Target, an HTH marR-type domain-containing protein from Lactobacillaceae: MSLRYNEIIEQSGGKTMSKADEINILMRSIMLYEQHFFEDQVAAFNITRSQAQTLGYLEEHPGVNQRQIADHFSHREASVSGVLRNLEKAGYIEKHVSTGTQDRSKKIYLTRSGQDLSQQLRTSFNTTNDQSIGGLSDSEIDVLLDLLTKIHNHQTN

Starting minibinder: MREELERLLYSVFLHFDPDGPDANGHAEVYLLLRADIARAERGKASDARQRRAIEIAREQLRRSR

Co-folded model of the target and the binder:
């Protein structure tokens, strides 16, 4: 569980943090707030955030195996098998065995229902999720974009 | 293309790991995409800017193991 901005400031023991550190903490806090909002949205579809993440990944990468999914999402959690089991029971994914000489892993695909759900989740996200910058004026958005672009270009030369 | 930017925004959002080694960079790219989409919705984004945003998003996704 990631720390909230206020908790991080309190843990610094009153020492002055750099402005860069404060900005990074704020950006992560915005992402965490949006994740909580998204969890409420996906609950209406009777799935968890982890299940929605897996559906989105499979939409972009059909035919990956369980290890590839685990490597992509978590270096410390081996609960991918549980997520996949629940998605399979719900009819959202299917697993196909390789026809080769070794059956070491199964390839995982979205079903038609899984594809439809993934599209519904993406649409719901894009039509209701203006929680980060929706309060900014047009000129404030322009400044923000310029500054974020400068930060990004500095990191990439 | 705004449709591609919105698809990439969702993908970047889904790949966010608050405890990951690049959480700060990931959050930065997310907010950059949000701002790019907002400008596109208002008719203020050029084709060149939109292609740049798509490139940035795709690179971030490649770096997210």
């Amino acid at each position: 569980m990631s720390l909230r901005y206020n908790e991080i400031i309190e843990q610094s023991g009153g020492k002055t943090m750099s402005k860069a550190d404060e900005i990074n903490i704020l950006m992560r806090s915005i992402m965490l707030y949006e994740q909580h909002f998204f969890e409420d949205q996906v609950a209406a579809f009777n799935i968890t955030r982890s299940q929605a993440q897996t559906l989105g990944y499979l939409e972009e990468h059909p035919g990956v195996n369980q290890r590839q999914i685990a490597d992509h999402f978590s270096h410390r959690e081996a609960s991918v098998s549980g997520v996949l089991r629940n998605l399979e029971k719900a009819g959202y994914i299917e697993k196909h065995v390789s026809t080769g000489t070794q059956d070491r892993s199964k390839k995982i695909y979205l079903t038609r229902s899984g594809q439809d759900l993934s599209q519904q989740l993406r649409t719901s996200f894009n039509t209701t999720n203006d929680q980060s910058i929706g309060g900014l004026s047009d000129s404030e958005i322009d400044v923000l974009l310029d500054l974020l672009t400068k930060i990004h270009n500095h990191q990439t030369n | 293309m705004r449709e591609e930017l919105e698809r990439l925004l969702y993908s970047v959002f889904l790949h966010f790991d608050p405890d990951g080694p690049d959480a700060n960079g990931h959050a930065e790219v997310y907010l950059l995409l949000r701002a790019d989409i907002a400008r596109a919705e208002r008719g203020k984004a050029s084709d060149a800017r939109q292609r740049r945003a798509i490139e940035i998003a795709r690179e971030q996704l490649r770096r997210s193991r």

Every structure and binding outcome here is a computed prediction; nothing was measured.

## Mutant 1: Y10R/F13L/R52K

Binder Y10 and F13, in helix 1, both lie against the target's F38 and F125, with Y10 also reaching L121 and R122. In helix 3, binder R52 hydrogen-bonds to target N153.

The combination is predicted to be severely damaging. L13 retains its neighbors, but K52 loses the hydrogen bond, and R10 leaves target F38 and L121 while sitting near target R122. Poorer packing and repulsion between the arginines are likely causes. Only a mutant that ranks higher is carried forward, so the start remains the best design so far.

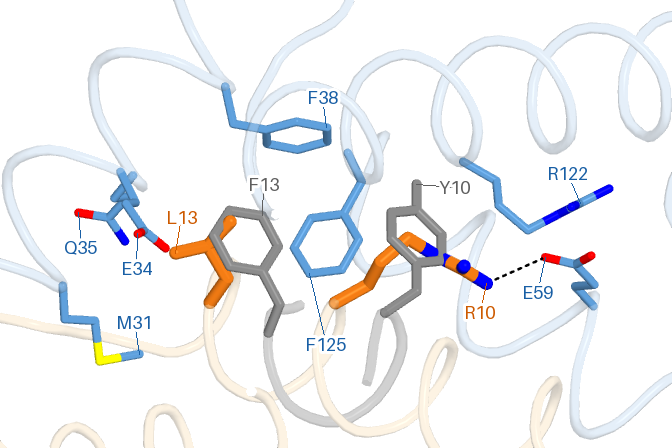
F13L and Y10R near target F38, R122 and F125, with old side chains gray, new ones orange and target residues blue. These views use one predicted model apiece and draw its polar contacts as dashes; the description keeps to bonds found in a majority of the models.

## Mutant 2: R7H/E28D/R52I

Binder R7 grazes target R122, E28 in helix 2 touches target M27, and R52 bonds to target N153.

This mutant ranks lower than the start. H7 settles against R122 and D28 still meets M27, but I52 has no lasting partner. Losing the N153 bond again may contribute.

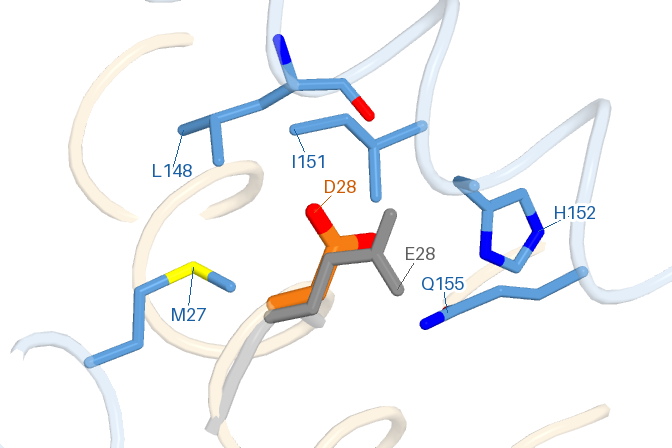
E28D beside target M27, L148, I151 and H152.

## Mutant 3: E6D/D19T/A35I

Binder E6 rests on target N126 and A35 on target L145, while loop residue D19 has no stable contact.

The predicted effect is negative. The shorter D6 hardly reaches N126, and T19 stays free. I35 adds target I133, I141 and L144, but binder A38 loses I141, so the extra bulk may disturb the seating of helix 2.

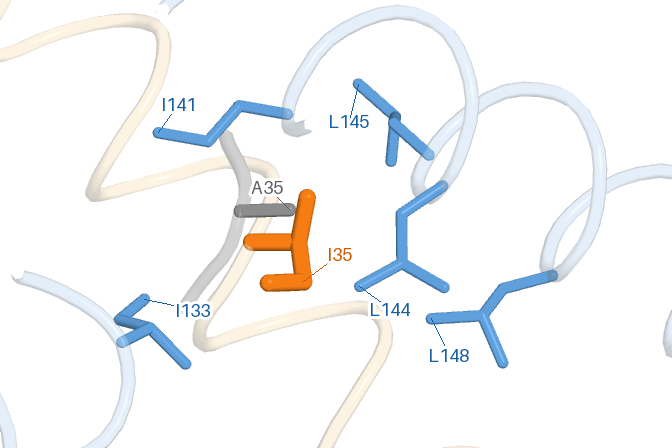
A35I among target I133, I141, L144 and L145.

## Mutant 4: Y10W/H15G/N24G

Binder Y10 lies in the target's F38/L121/R122/F125 patch, H15 hydrogen-bonds to target H72, and binder N24 touches the target's own N24.

These substitutions are predicted to be deleterious. W10 keeps the tyrosine's partners, whereas both glycines give up theirs. Glycine also tends to destabilize helices, which could add to the cost.

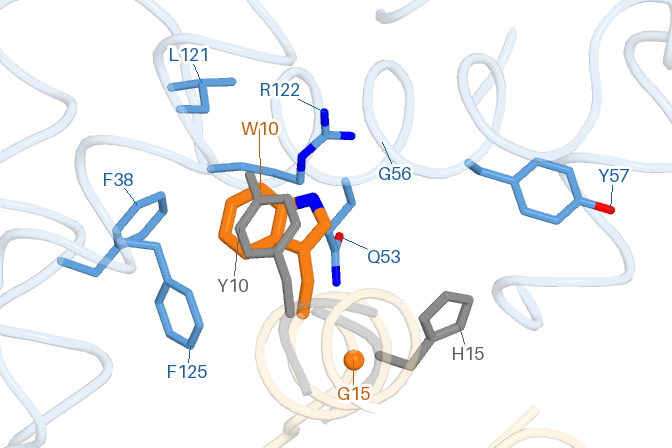
Y10W and H15G with target F38, Q53, Y57 and F125.

## Mutant 5: F13L/N24G/E28L

Binder F13 contacts target E34, Q35, F38 and F125; binder N24 and E28 touch target N24 and M27, respectively.

The result is predicted to be neutral. L13 preserves the packing, G24 loses its contact, and L28 moves onto target L148, I151 and H152. Leucine suits that largely nonpolar surface, though a gain could be masked by a loss elsewhere.

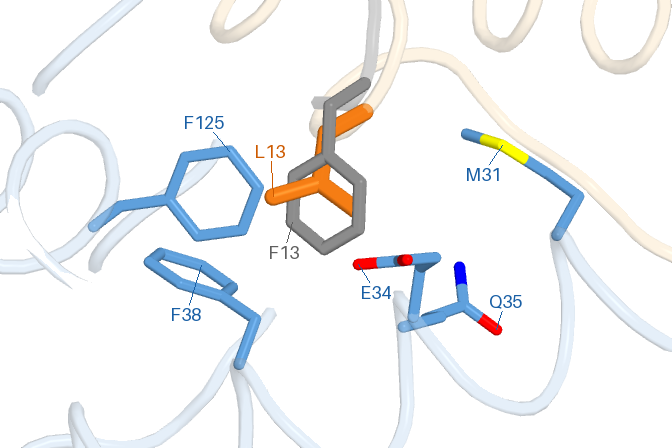
F13L beside target E34, Q35, F38 and F125.

## Mutant 6: L9F/E28I/R49N

Binder L9 leans on target F125, E28 touches target M27, and R49 hydrogen-bonds to target T149.

The set is predicted to be tolerated, with no gain over the start. F9 stays on F125, N49 loses its bond, and I28 adds target I151 and H152. That bond may be dispensable, or the new packing may compensate.

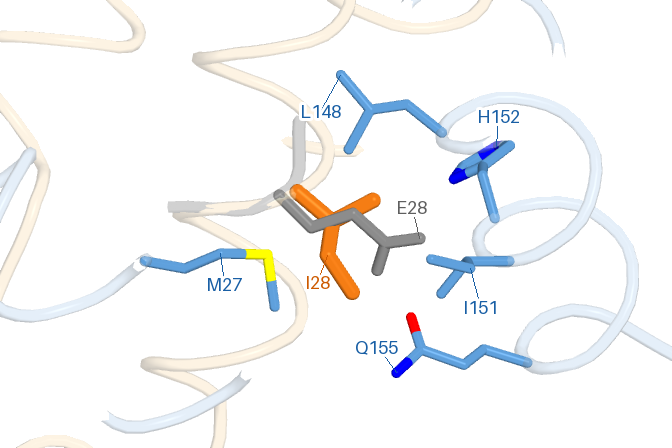
E28I beside target M27, I151 and H152.

## Mutant 7: R7M/R34H/R39Y

Binder R7 only brushes target R122. In helix 2, binder R34 forms a salt bridge with target E34 and hydrogen-bonds to N129 and S132, while binder R39 pairs with target D142.

The mutant ranks far lower. M7 remains marginal, H34 still bonds to target N129, and Y39 lies on target L145, but both salt bridges disappear. This acidic stretch probably favors long, positively charged partners.

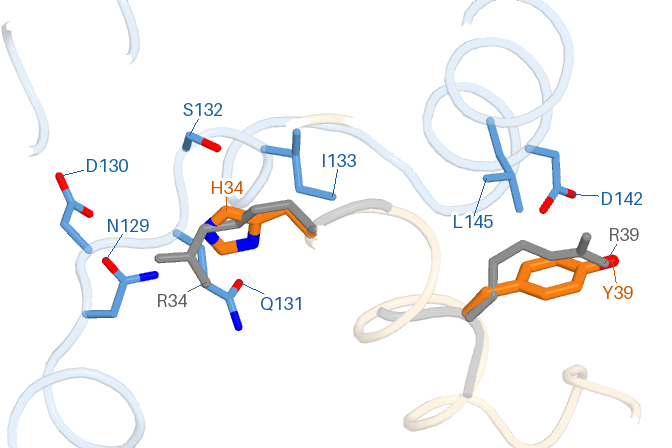
R34H and R39Y near target N129, S132, D142 and L145.

## Mutant 8: L14M/E28D/R39K

Binder L14 contacts target F38 and Q53, E28 meets target M27, and R39 touches target L145 while pairing with D142.

The predicted effect is negative. Yet M14 adds target A52, D28 adds I151 and H152, and K39 keeps the salt bridge. The contacts offer no clear explanation, although binder L32 and K39 both lose target L145.

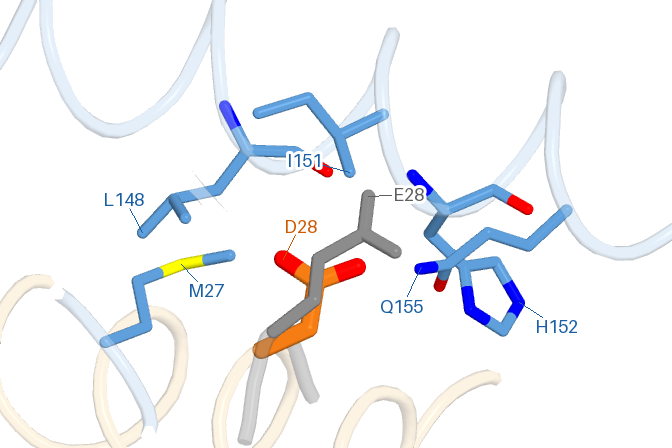
E28D with target M27, I151, H152 and Q155.

## Mutant 9: L14Q/E28L/D36V

Binder L14 sits against target F38 and Q53, E28 against target M27, and D36 against target L145.

This combination is predicted to be advantageous and becomes the best design so far. Q14 keeps a backbone hydrogen bond to Q53 and trades F38 for target G56. L28 adds target I151, and V36 stays on L145. Elsewhere, binder R7 forms a salt bridge with target E60, and binder H15 reaches Y57 and E60. Removing acidic side chains from nonpolar surroundings plausibly helps, but no substitution can be credited individually.

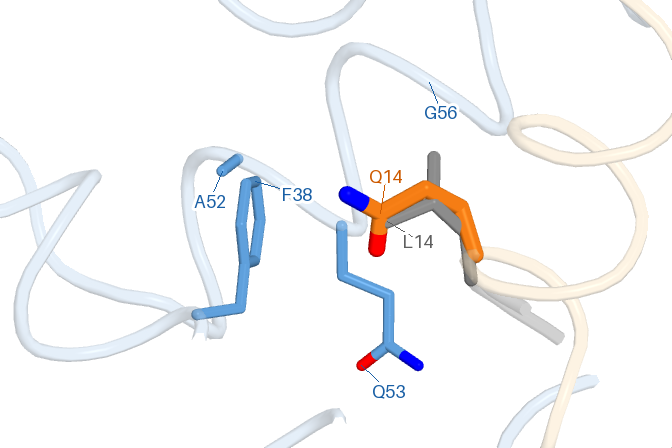
L14Q near target F38, A52, Q53 and G56.

## Mutant 10: A23E/A27W/L28F

In the best design so far, binder A23 touches target R28, A27 touches target M27, and L28 meets both M27 and I151.

The prediction is strongly negative. E23 loses contact despite its complementary charge. W27 and F28 gain neighbors, but helix 1 loses contacts with target L121, Y57 and E60. The large rings may push the binder out of position.

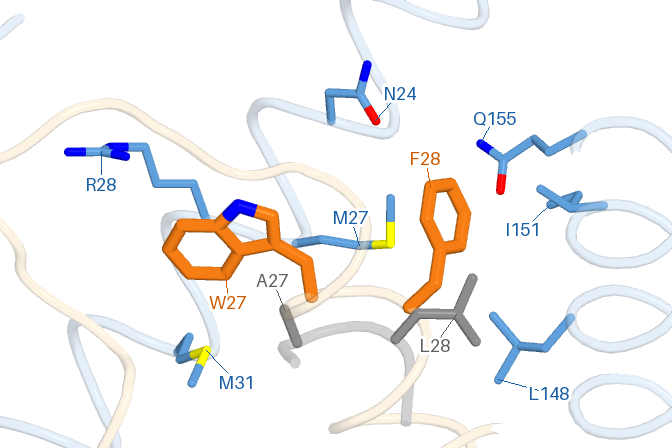
L28F and A27W around target M27, R28, M31 and I151.

## Mutant 11: D17H/R63Q/S64R

Binder loop residue D17 touches target F73 and hydrogen-bonds to S74. Near the binder's C-terminus, R63 grazes target H152 and T156, and S64 grazes target H72.

This mutant ranks far lower, and its placement is too uncertain to assign contacts. D17 had the firmest interactions of the three, making its replacement a tentative suspect.

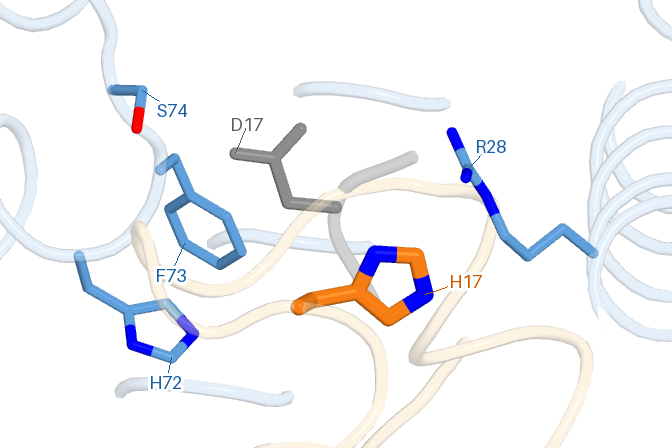
D17H near target H72, F73 and S74, with the mutant overlaid on the earlier design's pose.

## Mutant 12: R34F/A35V/R65Y

Binder R34 now forms salt bridges with target E34 and D130. Binder A35 touches target L145, and R65 bonds to target H61.

The substitutions are predicted to be highly deleterious. F34 stays near D130 but cannot pair with either acid, V35 adds target L144, and Y65 shifts to target H72. As in mutant 7, the missing charge at position 34 is a likely cause.

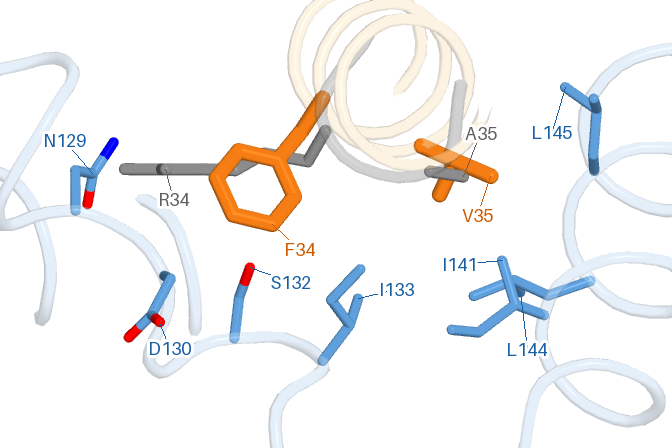
R34F and A35V near target D130, I133, L144 and L145.

## Mutant 13: F13L/Q14L/H15E

Binder F13 lies by target F38 and F125, Q14 by Q53 and G56, and H15 by Y57, E60, H61 and H72.

The ranking is essentially unchanged. L13 keeps its partners, L14 regains target F38, and E15 holds only H72, with a hydrogen bond. These positions appear to have some latitude.

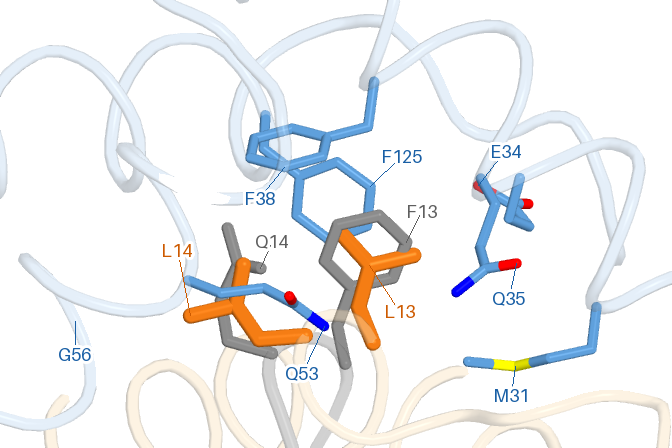
F13L and Q14L near target Q35, F38, Q53 and F125.

## Mutant 14: F16T/D17H/R49V

Binder F16 covers target R28, M31 and Q35, D17 bonds to target S74, and R49 now pairs with target D146.

The predicted effect is sharply negative. T16 covers only M31, with a backbone bond to Q35; H17 loses the S74 bond; and V49 loses the salt bridge. Because replacing R49 was tolerated in mutant 6, albeit in an earlier design, the loop substitutions look more suspect.

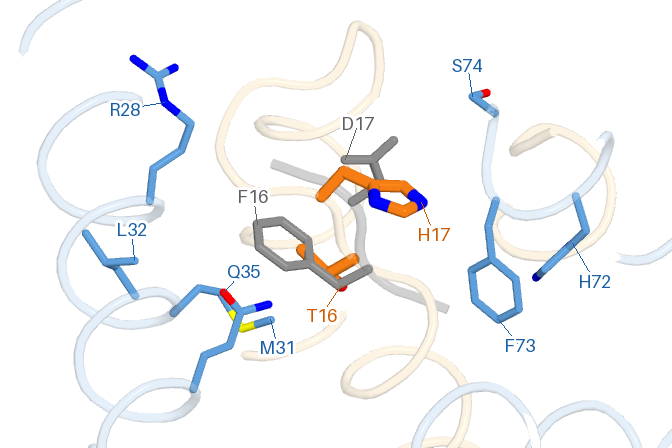
F16T and D17H near target M31, Q35, F73 and S74.

## Mutant 15: Y10S/Q14F/A27K

Binder Y10 occupies the target's F38/L121/R122/F125 patch, Q14 meets target Q53 and G56, and A27 rests on target M27.

The mutant is predicted to be very damaging. S10 bonds to R122 but abandons F38 and L121. F14 reaches F38 yet loses the backbone bond to Q53, and K27 brings positive charge beside target R28. An underfilled patch and crowding at position 27 could both contribute.

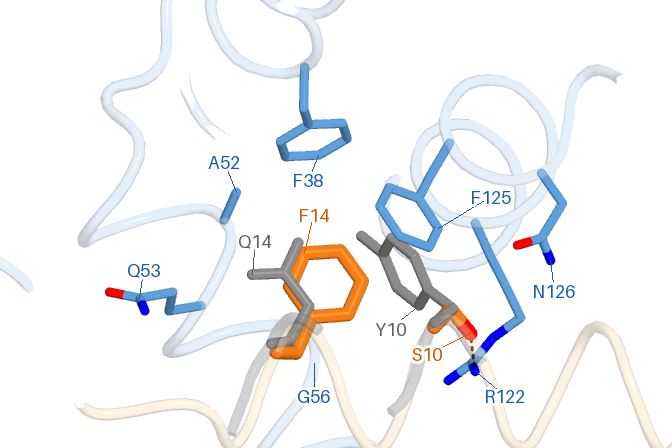
Q14F and Y10S near target F38, Q53, R122 and F125.

## Mutant 16: E6Q/Y30F/A53I

Binder E6 touches target N126, Y30 lies against target M31, E34 and F125, and A53 in helix 3 has no lasting target contact.

This mutant ranks higher, and all three substitutions enter the best design so far. Q6 gains a backbone hydrogen bond with N126, F30 keeps the same neighbors, and I53 just reaches target L145. Dropping a hydroxyl may suit the partly nonpolar site around position 30, but these modest changes do not settle the reason.

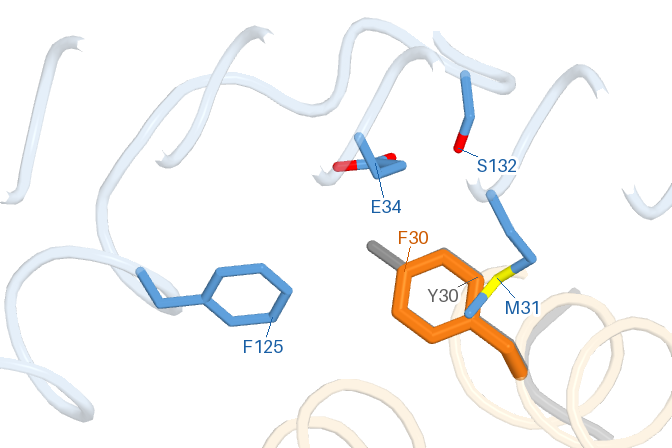
Y30F among target M31, E34, F125 and S132.

## Mutant 17: H15R/A38T/E41R

Binder H15 contacts target Y57, E60, H61 and H72. Binder A38 skims target I133 and I141, and E41 has no steady partner.

The outcome is predicted to be neutral. R15 keeps H61 and H72, T38 bonds to target D130, and R41 bonds to the backbone of target N126. The new hydrogen bonds may merely replace bonds to water or offset lost packing.

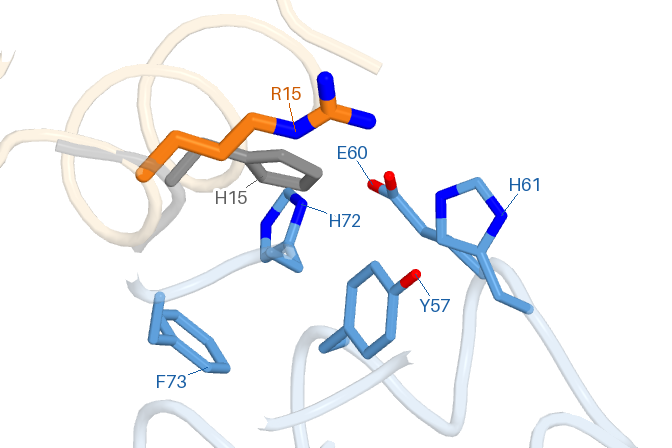
H15R near target Y57, E60, H61 and H72.

## Mutant 18: Q14L/A38T/R65Q

Binder Q14 meets target Q53 and G56, A38 lightly touches target I133 and I141, and R65 makes a backbone bond with target H72.

These substitutions are predicted to be tolerated, without improvement. L14 returns to target F38, T38 sits more closely on both isoleucines, and Q65 loses contact. Together with mutant 13, this suggests glutamine at position 14 is not essential.

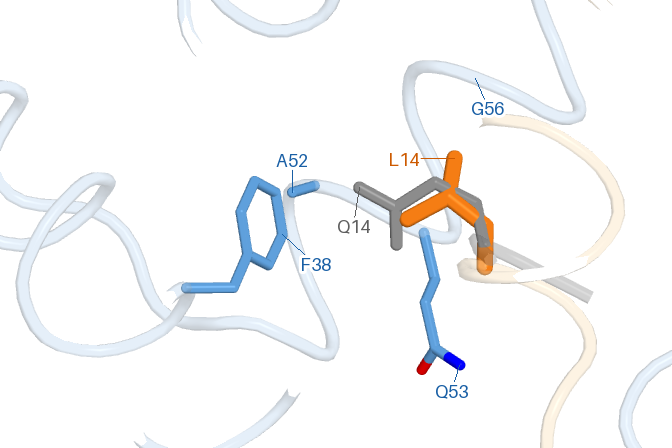
Q14L beside target F38, A52, Q53 and G56.

## The final design

The overall best is mutant 16, which carries E6Q/L14Q/E28L/Y30F/D36V/A53I, ranks higher than the start and has a confidently predicted interface: MREELQRLLYSVFQHFDPDGPDANGHALVFLLLRAVIARAERGKASDARQRRIIEIAREQLRRSR

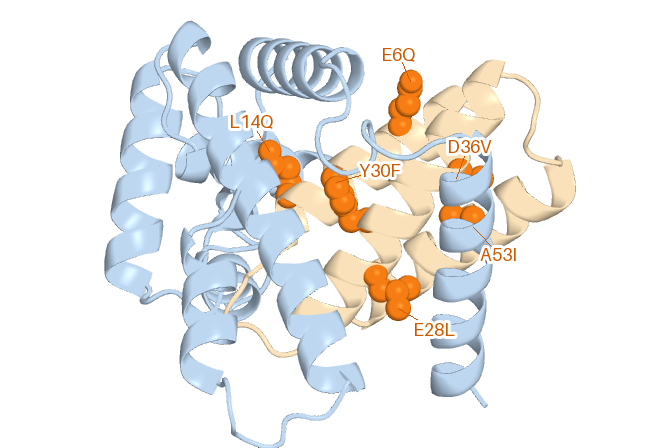
The final complex, with the target pale blue, the binder pale orange and side chains that differ from the start as orange spheres.

## What this target wants

Substitutions were always made in groups, so preferences at single positions are inferences. The predictions favor a nonpolar core around target M31, F38 and F125, supplied by binder Y10, phenylalanine or leucine at 13, F16 and F30. They also favor an aliphatic residue at binder position 28, facing target M27, I151 and H152.

Around that core, the predictions favor binder R34 against target E34 and D130, R39 against D138 and D142, R52 bonding to N153, and D17 bonding to S74. Binder position 14 accepts glutamine or leucine, and position 15 accepts histidine, glutamate or arginine.

The predictions argue against removing the charge at binder positions 34 and 39, replacing Y10, disrupting the F16/D17 loop, placing aspartate at 28, or enlarging A27 and A35. Those two alanines appear to let helix 2 sit close to the target: larger side chains there touch more residues, yet appear only in mutants that rank lower.